Engineer: The target is a PPC domain-containing protein from a Marinimicrobia bacterium, possibly just one domain of it: MNGQLSGIGAIKEIEVGAYDLAQKEYVTKKFDEIWELTSYQGNVLLKDGKPFIHAHITISNHSLDVKGGHLFEAQVGVVGEFILRKINTDGKREFDPAIGLACAAFN

The starting binder is this nanobody: EVQLQESGGGLVQAGGSLRLSCAASGSNIRNYNVGWYRQAPGKQREVVAVILLKVIILYVDSVKGRFTISRDNAKNTVYLQMNSLKPEDTAVYYCNVSKPGNPDYDEWGKGTLVTVSS

Backbone model:
Amino acid sequence: MNGQLSGIGAIKEIEVGAYDLAQKEYVTKKFDEIWELTSYQGNVLLKDGKPFIHAHITISNHSLDVKGGHLFEAQVGVVGEFILRKINTDGKREFDPAIGLACAAFN
Amino acid sequence: EVQLQESGGGLVQAGGSLRLSCAASGSNIRNYNVGWYRQAPGKQREVVAVILLKVIILYVDSVKGRFTISRDNAKNTVYLQMNSLKPEDTAVYYCNVSKPGNPDYDEWGKGTLVTVSS
């Protein structure tokens, strides 16, 4: 059930973040308006036996400002076009206490 | 907080069909990742079917073509249509919902038993 996920589109009600390693916390920002989804890159791995999507995105507005980061939440605003490629791997998400996140682990 | 209640389990002969329902209360789950999991006696719980990002549907290989996950957002309910049932499908089936942006927050139902006799 593991895979690679990519996509483009236009999304709204967006929350993205960047991880602060020293604080072990995300710095997040929300955007309510519609933005172009110019890049969605993610993977699907099991975390505690459940499929979990980890994705980073880039978005742009009418001024062609570009924002992006770790995706927490978004809604389709106009359209979303996604491709999932299944990958035959035994990788899964495991908590790494040095980083403070559930990281991809392969054996 | 979301509360989940499964129903529709029971005893069925091989080749038969069942439809499981997972009714959610407390909050609307339209934006949640949703899924069905199962645990056979002496086995670890395994994923059966999930809907991710509202649109990405994944099945474990052993149920492809036989099971269909769906949801009805107006009823705040997730379904698993199970056709062509086999004895190896015997398990307790659990519903799970999670927020895409908060993977550590999830809720499980209490489970419904499906027994498939040969």

What does the site look like?

Analyst: It is mostly strands. The target offers hydrophobic and aromatic side chains, including Val44, Pro51, Phe52, Ile53, Tyr40, Leu71, Phe72, Phe82 and Leu84, along with charged Lys47 and Lys50. The nanobody meets it with CDR2, CDR3, part of its framework and a little of CDR1. Numbering is sequential along each chain, not by an antibody scheme. All structures and outcomes here are computed predictions, with no assay behind them.

Engineer: Is tyrosine in place of the binder's Gly101, in CDR3, a gain-of-affinity mutation?

Analyst: Yes, predicted affinity improves. Glycine offers only a backbone hydrogen bond to the target's Phe72. Tyrosine lies against the target's Tyr40, Ile53, Leu71 and Phe72 and hydrogen-bonds to Tyr40, while the binder's Leu52 gains contact with the target's Val44. A ring with a polar tip seems well suited to this patch. This mutant becomes the current lead.

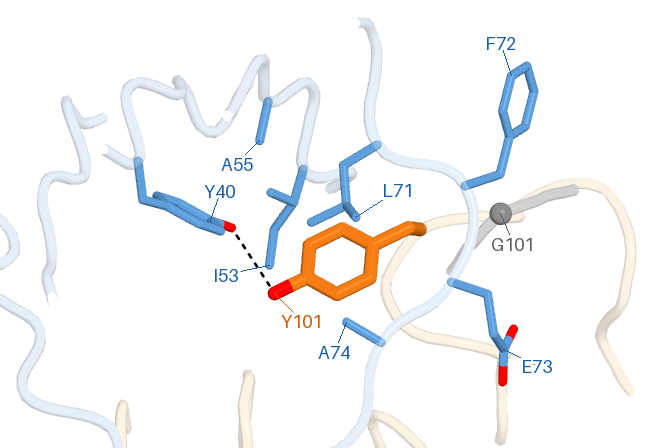
Tyrosine in place of Gly101 near the target's Tyr40, Ile53, Leu71 and Phe72, with the old side chain gray, the new one orange and target residues blue. Throughout, dashed lines are the polar contacts of just the one model drawn; the text follows the consensus of the predictions, so the two can differ.

Engineer: Does histidine in place of the neighboring Asn102 compromise binding?

Analyst: No, it is predicted to match the current lead. Asparagine has no stable contact, whereas histidine rests on the target's Phe72 and hydrogen-bonds to its backbone. The binder's Pro103 also gains a backbone hydrogen bond to the target's Lys50. The added contacts bring no clear benefit, so the mutation is not kept.

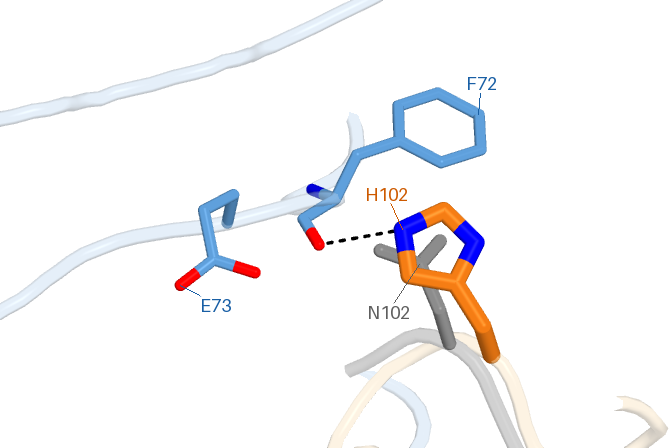
Histidine in place of Asn102, beside the target's Phe72 and Glu73.

Engineer: Does glycine in place of Lys54, in CDR2, hurt or help?

Analyst: It helps, by prediction. Lys54 hydrogen-bonds to the target's Gln75 in the starting design, but has no lasting contact in the current lead, and neither does glycine. Elsewhere, Pro103 gains its backbone bond to the target's Lys50, and the binder's Tyr37 loses contact with the target's Pro51. These contacts don't explain the gain, though glycine may let the loop turn more easily. Gly54 joins Tyr101 in the current lead.

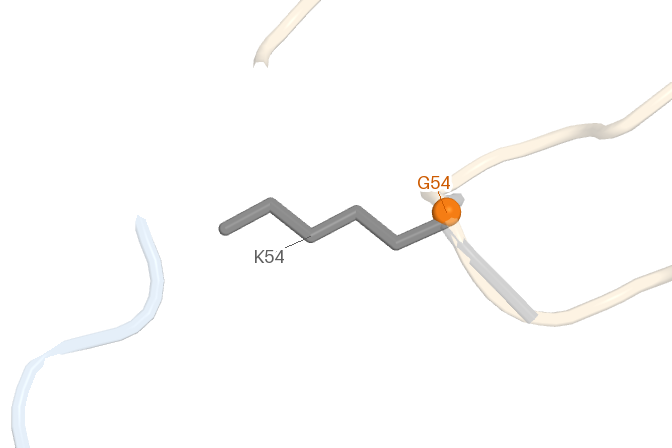
Glycine in place of Lys54, with no target residue close enough to draw.

Engineer: Does glutamine in place of Tyr101 leave affinity intact?

Analyst: No, computed affinity drops. Glutamine keeps contact with the target's Phe72 but gives up Ile53, Leu71 and Tyr40, hydrogen bond included. A flexible polar side chain apparently cannot stand in for the ring, so tyrosine stays.

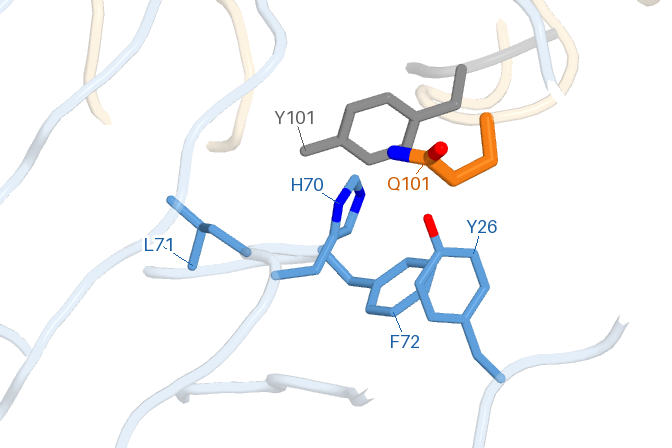
Glutamine in place of Tyr101 near the target's His70, Leu71 and Phe72, with the old binder laid onto the new pose.

Engineer: Is there an affinity gain from threonine in place of Leu52, in CDR2, together with lysine in place of Pro100, in CDR3?

Analyst: No, predicted affinity falls sharply. In the current lead, Leu52 sits against the target's Val44 and Pro51, and Pro100 only grazes the target's Ile53. The mutant cannot be placed reliably, so its contacts are unknown. Losing hydrophobic bulk or loop rigidity could be responsible, but the two mutations can't be separated. Neither is kept.

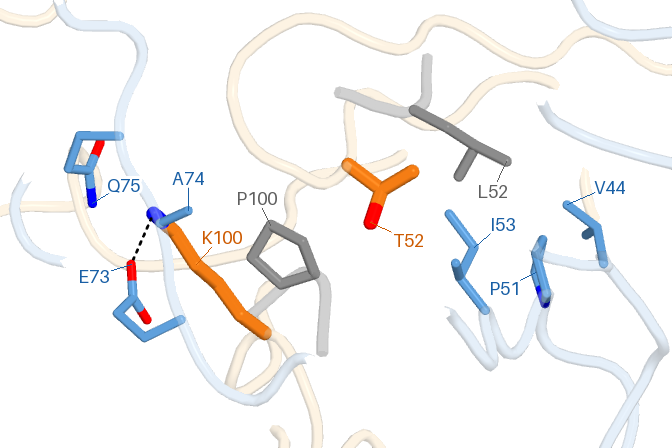
Threonine in place of Leu52 and lysine in place of Pro100, with the target's Val44, Pro51, Ile53 and Gln75.

Engineer: Does serine in place of Pro103, in CDR3, compromise binding?

Analyst: Yes, modelled binding is weaker. Proline lies against the target's Phe52 and makes the backbone bond to Lys50. Serine still touches Phe52 but trades that bond for one to the target's Lys47. Proline's rigid, nonpolar ring probably suits the aromatic neighbor and steadies the loop, and it stays.

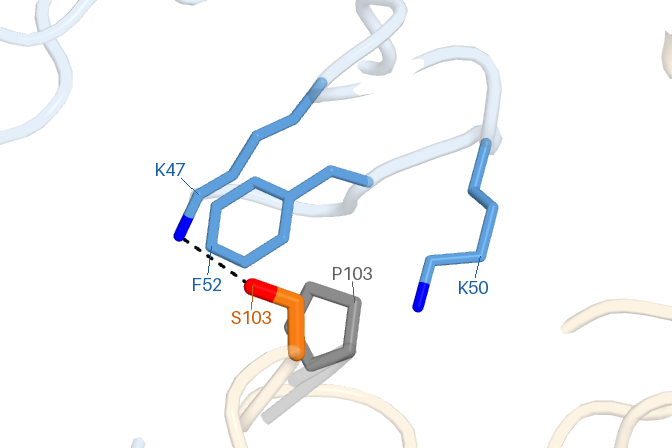
Serine in place of Pro103, among the target's Lys47, Lys50 and Phe52.

Engineer: Take threonine in place of Asn33, in CDR1, with leucine in place of Tyr101. Does that hurt or help?

Analyst: It is predicted to hurt. Asn33 only brushes the target's Ile53, and threonine has no stable contact. Leucine retains the target's Ile53, Leu71 and Phe72 but loses Tyr40 and the hydrogen bond. The binder's Leu53 gains the target's Leu5, but its Leu52 loses Pro51 and its Asp104 comes near the target's like-charged Asp48. Losing Tyr40 is a plausible cause, though the pair leaves that open. The current lead stands.

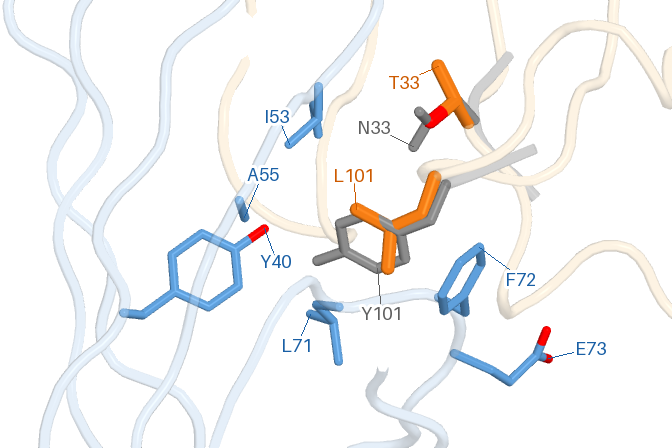
Leucine in place of Tyr101 and threonine in place of Asn33, with the target's Tyr40, Ile53, Leu71 and Phe72.

Engineer: Does phenylalanine in place of Tyr101 leave affinity intact?

Analyst: No, expected affinity drops steeply. Without the hydroxyl there is no hydrogen bond to the target's Tyr40. The ring still touches Tyr40 and Leu71, but leaves Ile53 and Phe72 for Glu73, Ala74 and Phe82. The binder's Leu52 loses the target's Val44, and a new salt bridge from its Lys99 to the target's Glu73 does not compensate. The hydroxyl seems to hold the ring in position, so tyrosine is retained.

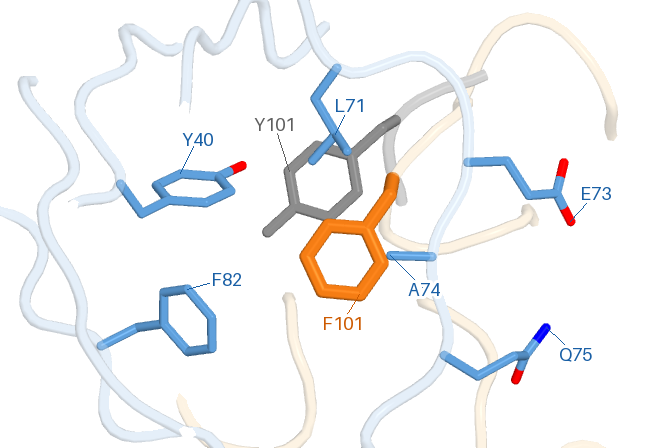
Phenylalanine in place of Tyr101 near the target's Tyr40, Leu71, Glu73 and Phe82, with the old binder laid onto the new pose.

Engineer: Do threonine in place of Leu53 and phenylalanine in place of Leu58 together raise affinity?

Analyst: No, they reduce it in the prediction. The binder's Leu53 rests against the target's Ile53 and Phe82, which the smaller threonine only skims. Leu58 touches the target's Met1 and Leu84, while phenylalanine keeps just Met1. Both mutations thin the hydrophobic contact, so either could be responsible, despite small contact gains elsewhere. Both leucines stay.

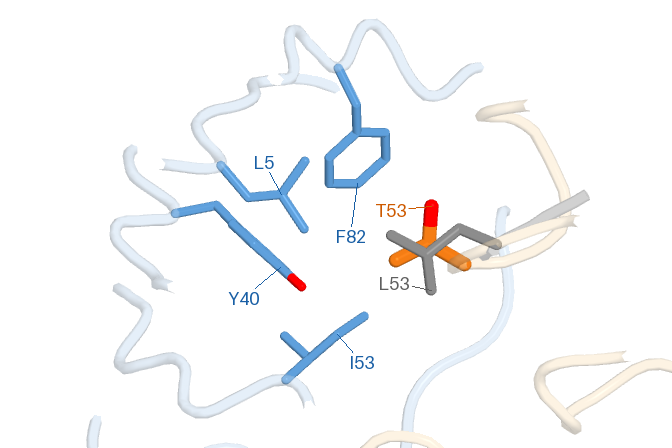
Threonine in place of Leu53, near the target's Leu5, Tyr40, Ile53 and Phe82.

Engineer: Does threonine in place of Leu53 compromise binding when paired with phenylalanine in place of Tyr101?

Analyst: Yes, the pair is predicted to weaken it. The binder shifts, leaving threonine with only glancing contacts and phenylalanine against the target's Phe52, His70 and Phe72, away from Tyr40. In CDR1, Arg30 gains a salt bridge to the target's Glu13 and Asn31 a hydrogen bond to Glu73. But the binder's Leu52 loses the target's Val44, and its Ile56 and Leu58 lose Leu84. The polar gains apparently don't repay the lost packing, and the current lead is unchanged.

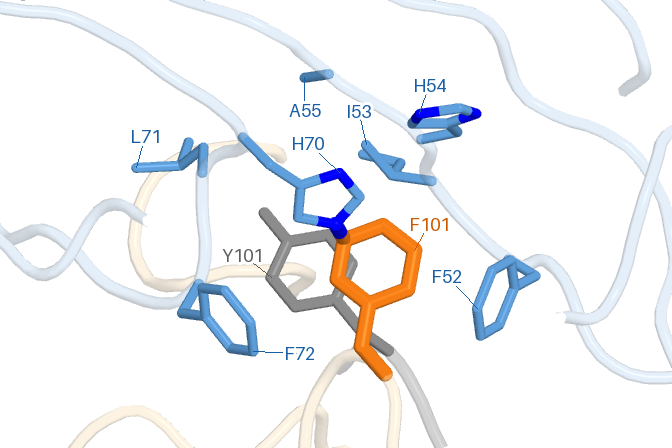
Phenylalanine in place of Tyr101 near the target's Phe52, His70 and Phe72, with the old binder laid onto the new pose.

Engineer: Does histidine in place of Asp104, in CDR3, hurt or help?

Analyst: Neither, as computed. Aspartate's salt bridge to the target's Lys47 disappears, and histidine finds no steady partner. Pro103 loses its backbone bond to the target's Lys50, while Asn102 gains one to the backbone of Phe72. The bridge looks dispensable, perhaps because water competes for such charges. The current lead keeps aspartate.

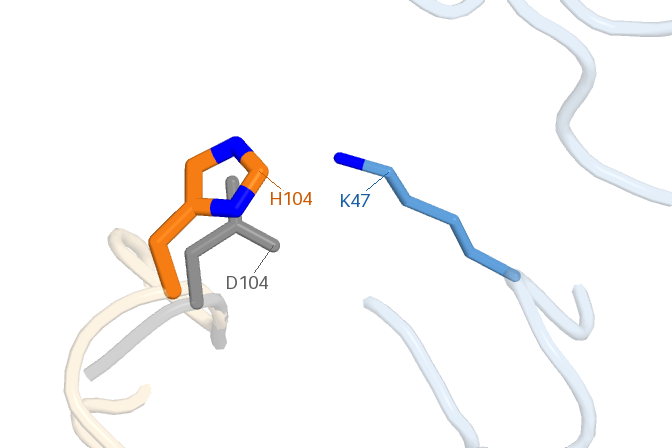
Histidine in place of Asp104, with the target's Lys47.

Engineer: Does lysine in place of Asn96, at the base of CDR3, leave affinity intact?

Analyst: No, predicted affinity declines. Asparagine makes only slight contact with the target's Lys50. Lysine puts a second positive charge beside it, and Pro103 loses its backbone bond to that same residue. Repulsion is the likely cause, so Asn96 stays.

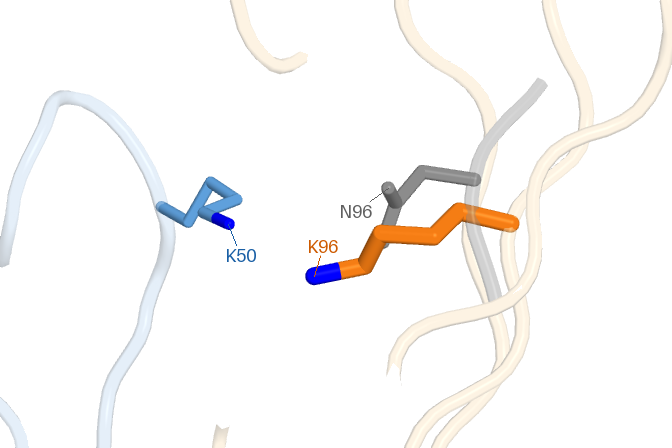
Lysine in place of Asn96, beside the target's Lys50.

Engineer: Is affinity gained with tryptophan in place of Pro103 and arginine in place of Asp106, both in CDR3?

Analyst: No, modelled affinity is far lower. In the current lead, Pro103 touches the target's Phe52 and bonds to Lys50, and Asp106 forms a salt bridge with Lys50. The mutant has no trustworthy placement. Tryptophan may crowd the site and arginine may repel the lysine, but their shares are unknown. Both are dropped.

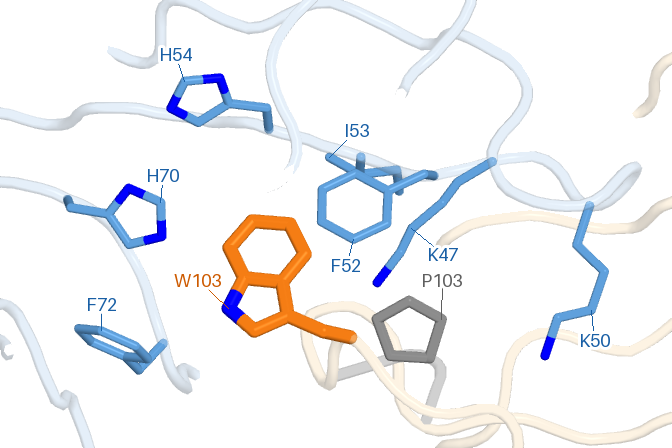
Tryptophan in place of Pro103 near the target's Lys47, Lys50 and Phe52, with the mutant laid onto the earlier design's pose.

Engineer: Does tyrosine in place of Pro100, with histidine in place of Asn102, compromise binding?

Analyst: No, it is a predicted improvement. Proline grazes the target's Ile53, and tyrosine lightly touches Ile53, Ala74 and Gln75. Histidine again lies on the target's Phe72 and bonds to its backbone, where asparagine has no stable contact. Histidine alone makes no clear difference in the earlier mutant, which points to tyrosine or the combination, but that mutant still carries Lys54, so the credit is uncertain. Both mutations enter the current lead.

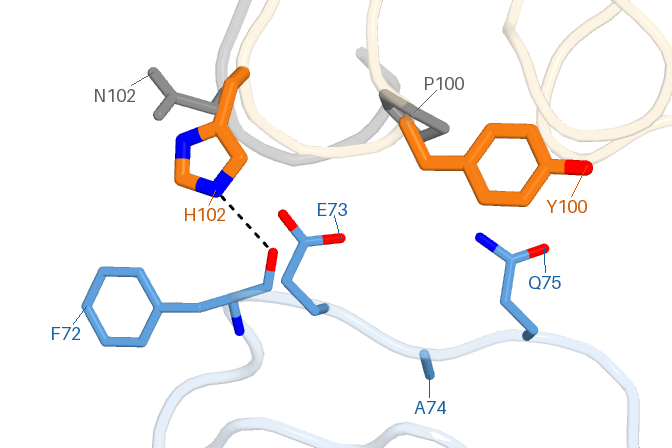
Tyrosine in place of Pro100 and histidine in place of Asn102, along the target's Phe72, Glu73, Ala74 and Gln75.

Engineer: Does lysine in place of Arg30, in CDR1, hurt or help?

Analyst: Neither, by prediction. The charge is conserved, and neither side chain holds a contact with the target, so little change is expected. Arg30 stays.

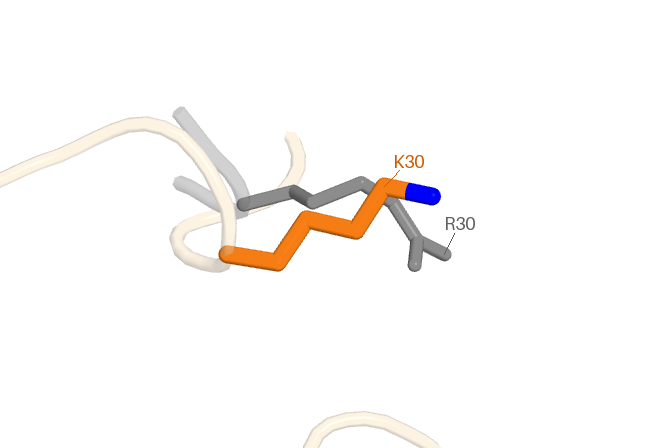
Lysine in place of Arg30, with no target residue near enough to show.

Engineer: Is affinity intact with lysine in place of Arg30 plus isoleucine in place of Val55, in CDR2?

Analyst: Yes, computed affinity is about the same. The pose shifts, and Lys30 forms a salt bridge with the target's Glu13, which arginine lacks in the current lead. Valine just brushes the target's Phe82, whereas isoleucine nestles against Ile11, Ala74, Gln75, Val76 and Phe82. However, the binder's Leu52, Leu53 and Ile56 lose the target's Val44, Phe82 and Leu84, respectively. Gains and losses seem to cancel, and neither mutation is kept.

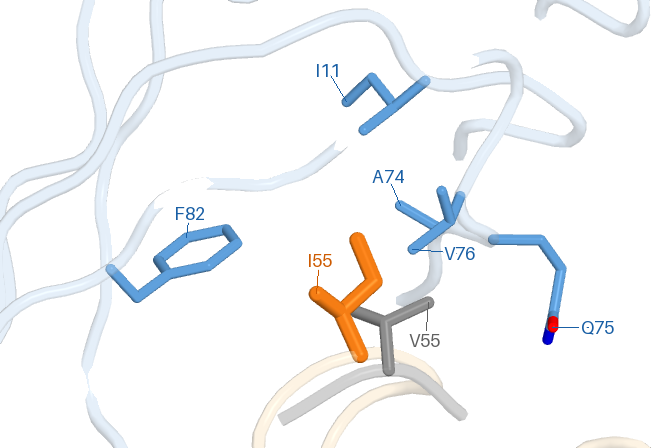
Isoleucine in place of Val55 near the target's Ile11, Val76 and Phe82, with the old binder laid onto the new pose.

Engineer: Which design comes out best overall?

Analyst: The one carrying Gly54, Tyr100, Tyr101 and His102. It is predicted to bind far better than the starting nanobody, with a confidently modelled interface: EVQLQESGGGLVQAGGSLRLSCAASGSNIRNYNVGWYRQAPGKQREVVAVILLGVIILYVDSVKGRFTISRDNAKNTVYLQMNSLKPEDTAVYYCNVSKYYHPDYDEWGKGTLVTVSS

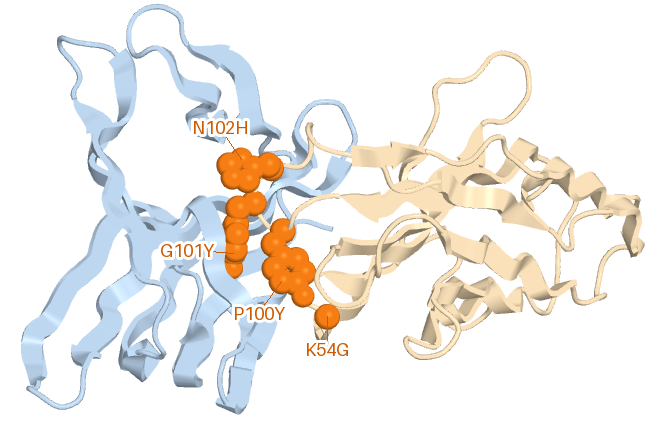
The whole final complex, with the target pale blue, the binder pale orange and side chains that differ from the start as orange spheres.

Engineer: So what does this target want from a binder?

Analyst: The predictions favor tyrosine at binder position 101, with its ring against the target's Ile53, Leu71 and Phe72 and a hydrogen bond to Tyr40. Every alternative tried there lacks that bond and fares worse. Nearby, they favor proline at 103 against the target's Phe52, and Tyr100 with His102 as a pair.

They also favor glycine at 54 and keeping the binder's hydrophobic Leu52, Leu53, Ile56 and Leu58 over the target's Val44, Pro51, Ile53, Phe82 and Leu84, though none of those four is changed alone. Around the target's Lys50, they favor the existing Asp106 salt bridge, with the framework's Tyr37 and Trp108 alongside, while positions 30 and 104 look tolerant. The changes to avoid are positive charge beside that lysine, small polar replacements for the leucines, and anything that removes the hydroxyl of Tyr101.